Biochemist: A methionine on the target lies against both a leucine and a phenylalanine of our 70-residue minibinder. The target is a DUF86 domain-containing protein from the Terrabacteria group.

Its sequence is: MSKIDDLTRLKHIRDASERIIQFTEGRSRSDLDTDEMLALALVRLVEIIGEAANHISPDCQGNYSNIPWRQMIGMRNRLVHAYFDVDLDILWVVVSRNIPTVLGQITTVLAMLENQ

The starting binder is: SRVSLEDKIALLEFAYAVLKYEVKAAGFPSERTERMLERIEELLEQGNVRAALELMEELFDELDAYRARQ

Structure prediction before any mutation:
Amino acid sequence: MSKIDDLTRLKHIRDASERIIQFTEGRSRSDLDTDEMLALALVRLVEIIGEAANHISPDCQGNYSNIPWRQMIGMRNRLVHAYFDVDLDILWVVVSRNIPTVLGQITTVLAMLENQ
Amino acid sequence: SRVSLEDKIALLEFAYAVLKYEVKAAGFPSERTERMLERIEELLEQGNVRAALELMEELFDELDAYRARQ
Repeated sequence: MSKIDDLTRLKHIRDASERIIQFTEGRSRSDLDTDEMLALALVRLVEIIGEAANHISPDCQGNYSNIPWRQMIGMRNRLVHAYFDVDLDILWVVVSRNIPTVLGQITTVLAMLENQ
Repeated sequence: SRVSLEDKIALLEFAYAVLKYEVKAAGFPSERTERMLERIEELLEQGNVRAALELMEELFDELDAYRARQ
């Protein structure tokens, strides 16, 4: 199985997470009410993260079980079906609170795998 | 709708998993925070997404205050 495939998917998660942080920098929850492009971009970036997580090998997921892989994948399944019906309060918590933590976790995993 | 509620729960389950990790990683020492986490889980099981979100936000605020003093 390809360690390189897992590294690629982890880098996708990192890159999407970094864009979420960049797009939310200096913003507040109320910006989601007035900036439809921002809200849609954030939804798409969260979907990308879940999609990438879905393609990471079971072995990699098992080795780094402090990352909530199942829940990340579950987000992607829901966003595909309810793209324009996202609860903006919940979206804001995900992008402003959770994603920075996930980015730190993913960055640590990338550092560990690239030192192998 | 039922699909909409399930979508909200899925996002909040992700948020809960990350919050639980953060509380553990920070060593945030409180029977209170453990009870808050248990209550959030109960609210999610009940489908009470508004109350779950409000309690999560309270716990995030407490975590932020704790970290600011480290």

Structural biologist: The binder's first and third helices face that site. All structures and outcomes here are computed predictions, with no assay behind them.

Biochemist: On the first helix, the binder's V18 rests against the target's N98 and T101. Does V18R diminish binding?

Structural biologist: Yes, predicted binding falls sharply, and no reliable bound arrangement emerges. A long, charged arginine probably fits poorly where the compact valine sits.

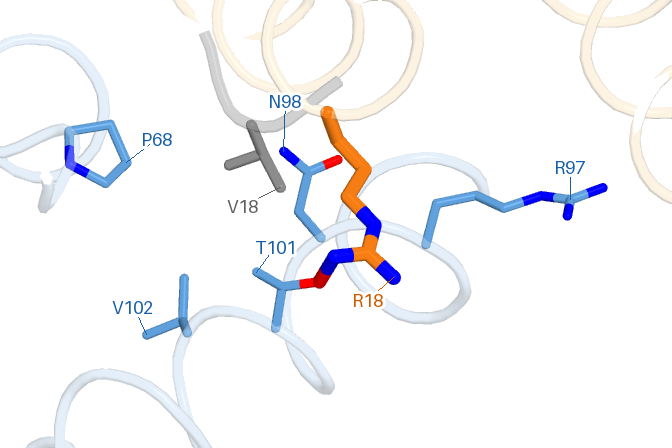
V18R is shown near P68, R97, N98, T101 and V102, with the old side chain gray, the new one orange and target residues blue. Here and below, any dashes link polar atoms that lie close in one sampled model; a bond that most other predictions lack is treated as absent in the text.

Biochemist: The binder's A15 only grazes the target's V93 and N98. Does A15H enhance binding?

Structural biologist: No, it reduces predicted binding. Histidine meets the target's V93 and R97 and hydrogen-bonds to N98, while the binder's S4 loses its hydrogen bond to target D85. The added bulk may shift the helix.

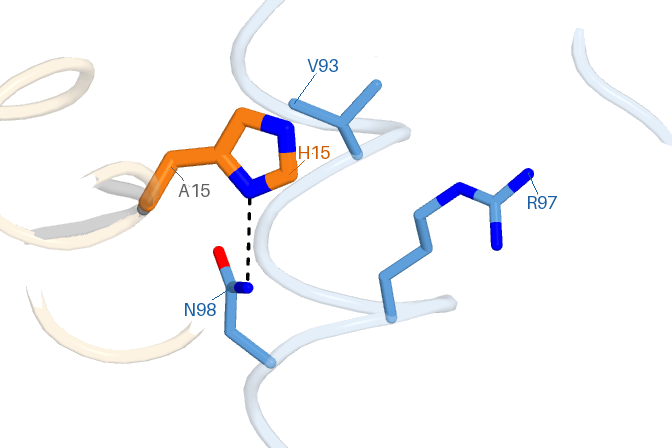
A15H is shown with the target's V93, R97 and N98.

Biochemist: The binder's D7 and K8 form salt bridges with target R78 and D87, respectively. Its L12 touches target I90, and its L53 touches target D89 and V93. What would you expect from D7E, K8Y, L12F and L53E together?

Structural biologist: Expect much weaker binding, with no dependable model of the complex. Placing glutamate beside the target's acidic D89 could hurt, but no single mutation can be blamed.

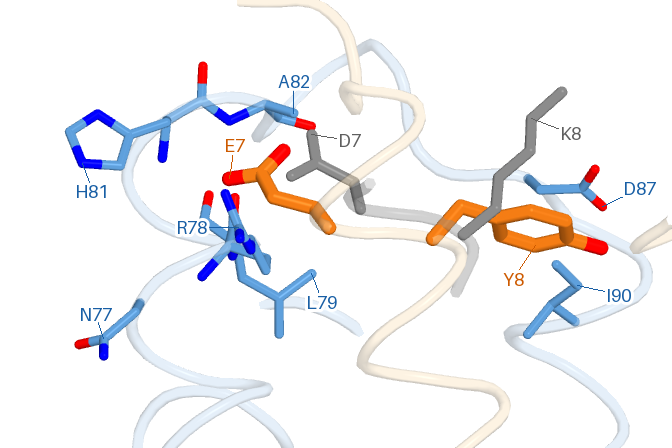
K8Y and D7E are overlaid on the earlier design's pose, near the target's R78, A82, D87 and I90.

Biochemist: The binder's E22 hydrogen-bonds to the target's T101. Is binding diminished with E22L?

Structural biologist: Yes, greatly, in the prediction. Leucine still touches that threonine but cannot hydrogen-bond through its side chain, suggesting that a polar partner matters here.

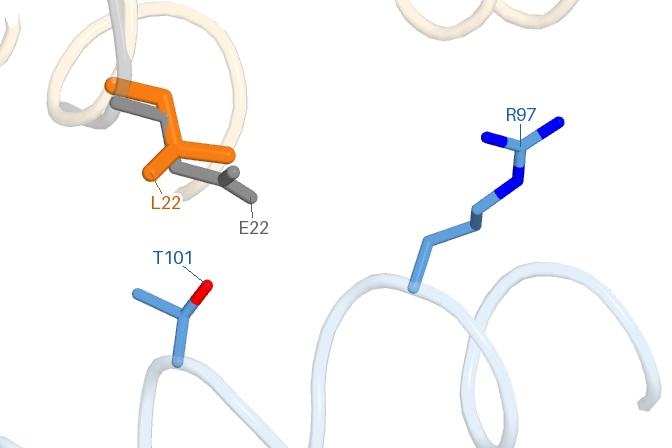
E22L is shown beside the target's R97 and T101.

Biochemist: The binder's F14 nestles among the target's P68, Q71, M72, M75, V94, N98, I99 and V102. Does F14Y enhance binding?

Structural biologist: No, computed binding drops steeply, and the binder's placement becomes uncertain. This largely nonpolar pocket probably has little room for a hydroxyl, which is also costly to strip of water.

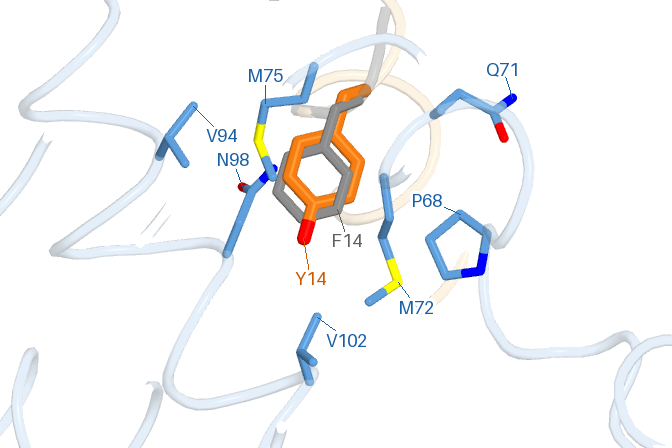
F14Y is shown among the target's P68, M72, M75, V94 and V102.

Biochemist: What would you expect from L53V, where the binder's third helix meets the target's D89 and V93?

Structural biologist: Expect far weaker binding. Valine only skims the target's I90 and V93, and the binder's R50 loses its salt bridge to target D89. Leucine's reach seems useful.

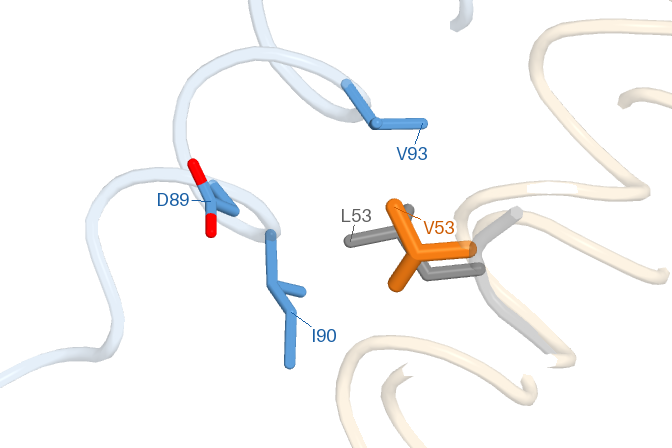
L53V is shown with the target's D89, I90 and V93.

Biochemist: The binder's L11 lies against the target's M75 and I90. Does L11I diminish binding?

Structural biologist: No, predicted binding is about the same. Isoleucine keeps both partners and adds target L79, perhaps offset by losses elsewhere, including the binder's E6 salt bridge to target R78. The starting design remains the current lead.

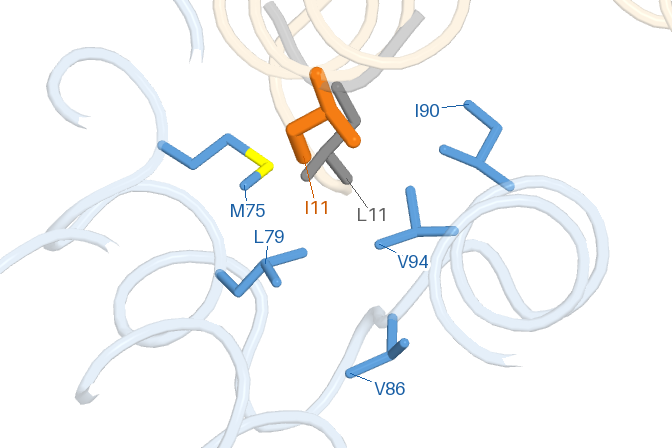
L11I is shown among the target's M75, L79, V86, I90 and V94.

Biochemist: One candidate combines D7E, Y21N, E22W and R50Y. On the target, the original residues touch R78; N66, T101 and Q105; T101; and D87 and D89, respectively. Does it enhance binding?

Structural biologist: No, it greatly reduces modelled binding. The binder's E7 moves to target A82 and V86, while its N21 and Y50 find hydrogen bonds. Lost salt bridges at positions 7 and 50 may contribute, as may the lost hydrogen bond at 22, but the effects are entangled.

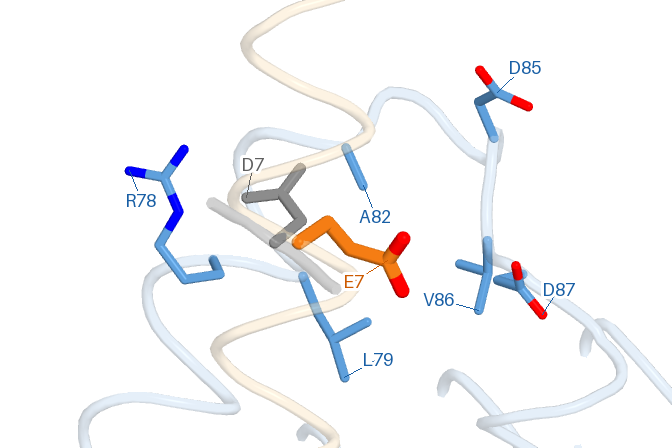
D7E is shown near the target's R78, A82, D85 and V86.

Biochemist: What about A10L, L12V, A15G and D64L together? In that order, the old residues touch the target's R78, touch its I90, graze its V93 and N98, and pair with its R97.

Structural biologist: Expect much weaker binding. No trustworthy complex emerges, so contacts cannot explain it. Glycine might loosen the helix, and leucine cannot replace a salt bridge.

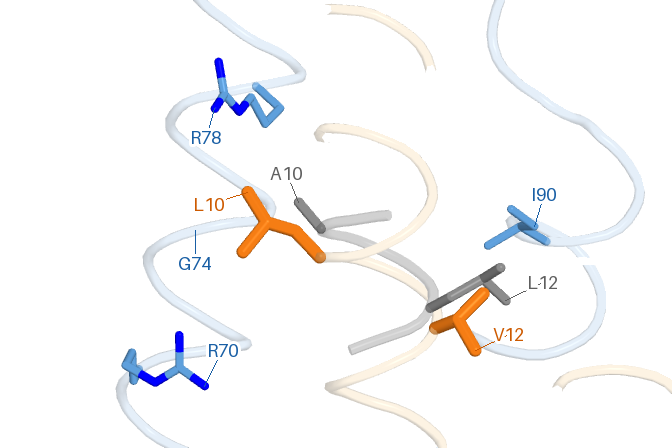
A10L and L12V are shown with the target's R70, G74, R78 and I90.

Biochemist: Back at the binder's L11, against target M75 and I90, is binding diminished with L11M?

Structural biologist: No, it is predicted to be enhanced. Methionine keeps those contacts and reaches the target's V86 and L91, probably because its flexible, unbranched chain threads further into the hydrophobic patch. This candidate becomes the current lead.

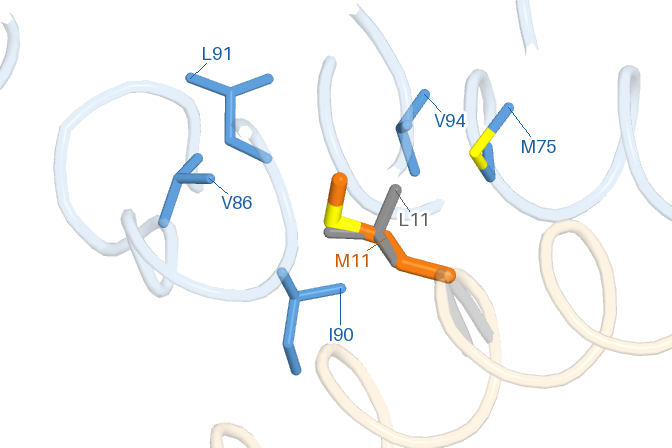
L11M is shown among the target's M75, V86, I90, L91 and V94.

Biochemist: The binder's E13 hardly reaches the target's Q71. Does E13S enhance binding?

Structural biologist: No, predicted binding is essentially unaltered. Serine's contact is just as marginal, so little seems at stake, and the mutation is not kept.

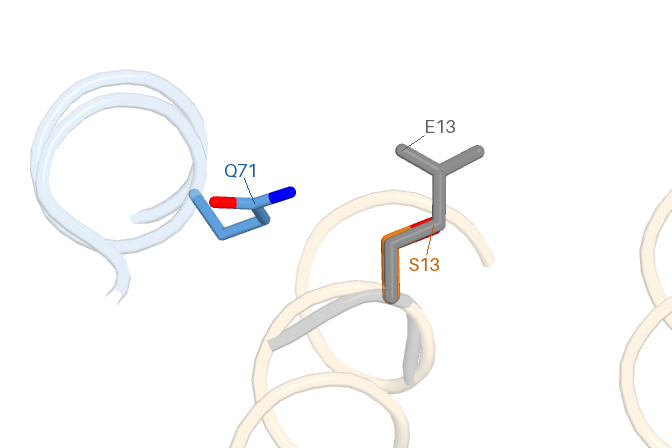
E13S is shown beside the target's Q71.

Biochemist: What would you expect from F14M, in the pocket that includes the target's P68, M75 and V102?

Structural biologist: Expect far weaker binding. Methionine retains only the target's Q71, M72 and M75. Taken with the tyrosine result, this suggests the pocket prefers a broad, wholly nonpolar ring.

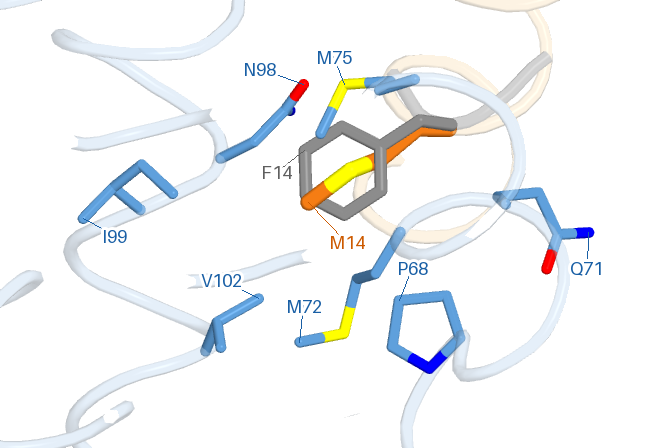
F14M is shown among the target's P68, Q71, M72, M75 and V102.

Biochemist: The binder's Y21 lies across the target's N66, T101 and Q105. Does Y21L diminish binding?

Structural biologist: Yes, modelled binding weakens. Leucine touches only target N66, apparently lacking the ring's span.

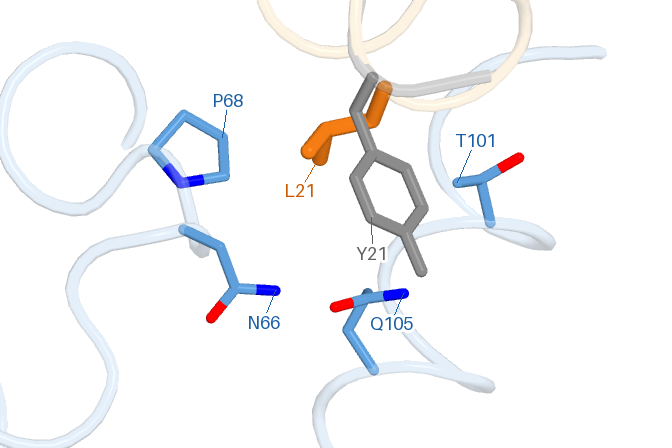
Y21L is shown with the target's N66, P68, T101 and Q105.

Biochemist: On the third helix, the binder's F60 leans on the target's V93 and R97. Does F60W enhance binding?

Structural biologist: No, computed binding hardly changes. Tryptophan stays against target R97 but leaves V93, so extra ring area seems to offer nothing. The current lead keeps phenylalanine.

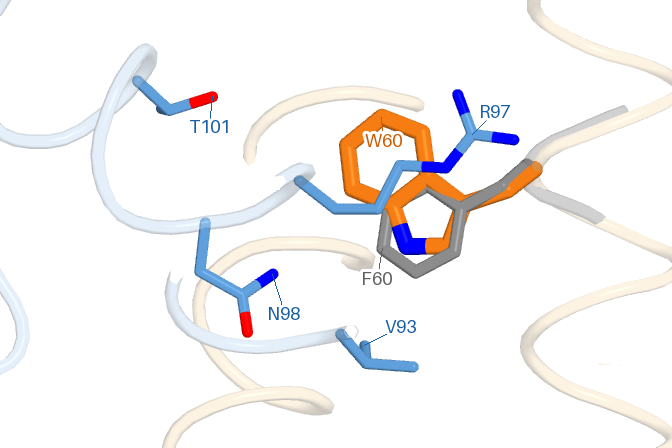
F60W is shown near the target's V93, R97, N98 and T101.

Biochemist: What would you expect if Y21Q replaces the ring covering target N66, T101 and Q105?

Structural biologist: Expect much weaker binding, although glutamine hydrogen-bonds to the target's Q105 and N66 backbone. Such bonds compete with water and probably cannot repay the lost aromatic packing.

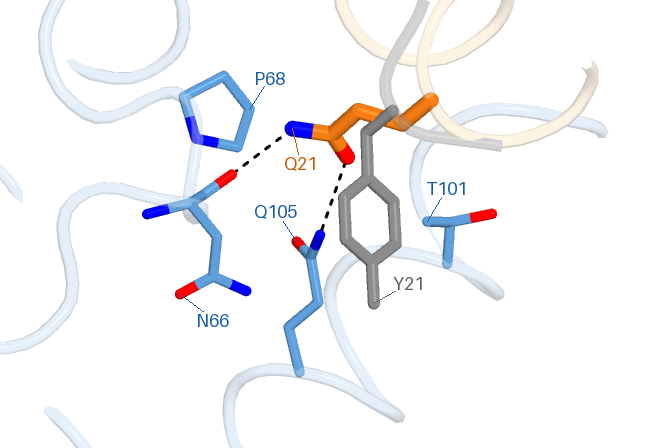
Y21Q is shown with the target's N66, P68, T101 and Q105.

Biochemist: The binder's D7 pairs with the target's R78 and also sits near its D85. Is binding diminished with D7R?

Structural biologist: No, predicted binding improves. Arginine forms a salt bridge with target D85, hydrogen-bonds to the backbone at R78 and D85, and lies along R78, L79 and A82. Relief of repulsion between acids and added packing may both help. D7R joins L11M in the current lead.

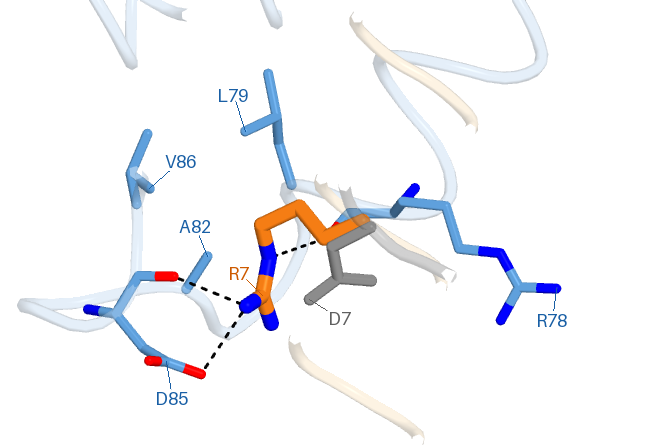
D7R is shown among the target's R78, L79, A82, D85 and V86.

Biochemist: The binder's E6, R7 and D64 pair with the target's R78, D85 and R97, respectively, and its E13 grazes target Q71. Do E6Q, R7L, E13I and D64E together enhance binding?

Structural biologist: No, predicted binding stays about level. Those salt bridges disappear, but the new leucine contacts the target's R78, L79, A82 and V86, and the isoleucine meets its Q71. Nonpolar packing may compensate for the lost charge pairs. The current lead stands.

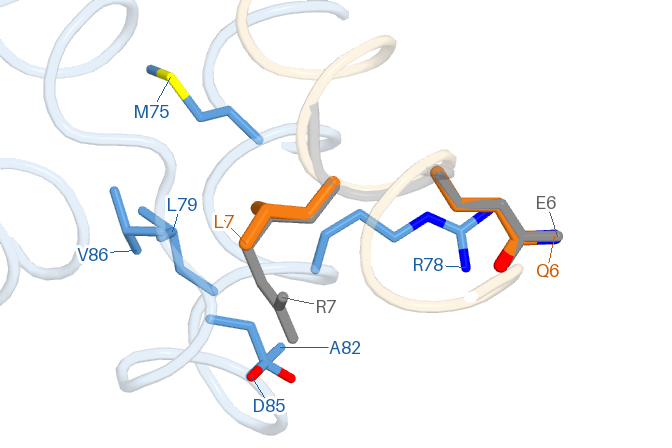
R7L and E6Q are shown near the target's R78, L79, A82, D85 and V86.

Biochemist: The binder's E31, on the second helix, and M56 make no lasting target contact. Its E57 brushes target V93, and its F60 rests on target R97. What would you expect from E31P, M56I, E57I and F60Y?

Structural biologist: Expect stronger binding, probably. The binder's I57 settles against target V93, and its Y60 keeps target R97 while hydrogen-bonding to N98. Its I56 only grazes target V93, and its P31 stays clear. The new packing and hydrogen bond are plausible causes, though no mutation is isolated. All four enter the current lead.

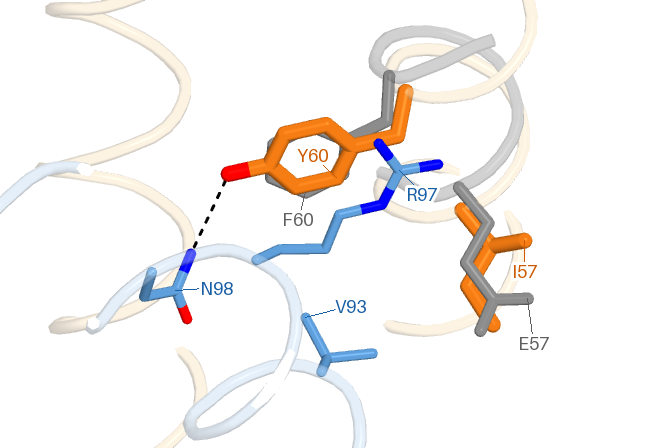
F60Y and E57I are shown with the target's V93, R97 and N98.

Biochemist: Does E22Q diminish binding, given the glutamate's hydrogen bond to target T101?

Structural biologist: No, it is predicted to stay about the same. Glutamine preserves that bond and adds another to the target's R97 backbone. Alongside E22L, this suggests hydrogen bonding matters more here than charge. The current lead keeps glutamate.

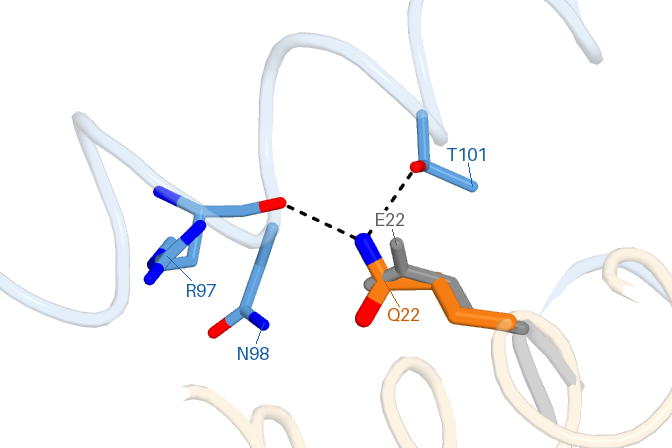
E22Q is shown beside the target's R97, N98 and T101.

Biochemist: Which design comes out best overall?

Structural biologist: The one carrying D7R, L11M, E31P, M56I, E57I and F60Y. Its predicted binding is far better than the starting design's, and its interface is modelled with confidence.

Its sequence is: SRVSLERKIAMLEFAYAVLKYEVKAAGFPSPRTERMLERIEELLEQGNVRAALELIIELYDELDAYRARQ

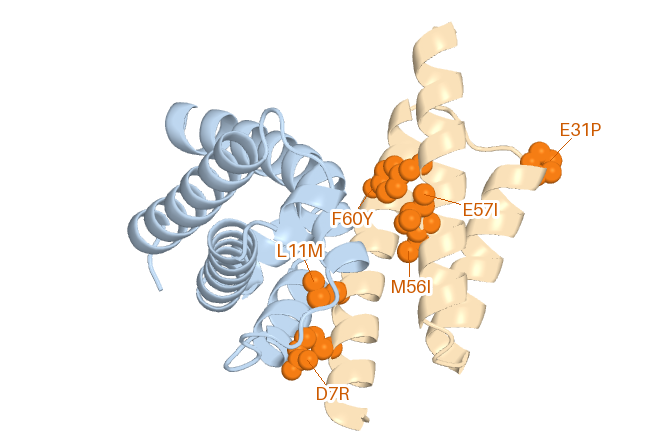
The whole final complex is shown with the target pale blue, the binder pale orange and side chains that differ from the start as orange spheres.

Biochemist: So what does this target want from a binder?

Structural biologist: On the binder's first helix, the predictions favor phenylalanine at 14 to fill the nonpolar pocket, methionine at 11 to reach the hydrophobic patch, and tyrosine at 21 for broad packing. Position 22 suits a hydrogen-bonding partner for target T101. Position 7 suits arginine near target D85, though leucine is tolerated alongside other mutations.

On the third helix, they favor leucine at 53 and, as part of a combined change, isoleucine at 57 and tyrosine at 60, facing the target's V93, R97 and N98. They argue against histidine at 15, arginine at 18, a hydroxyl at 14, a nonpolar residue at 22, a shorter side chain at 53, and removing the ring at 14 or 21.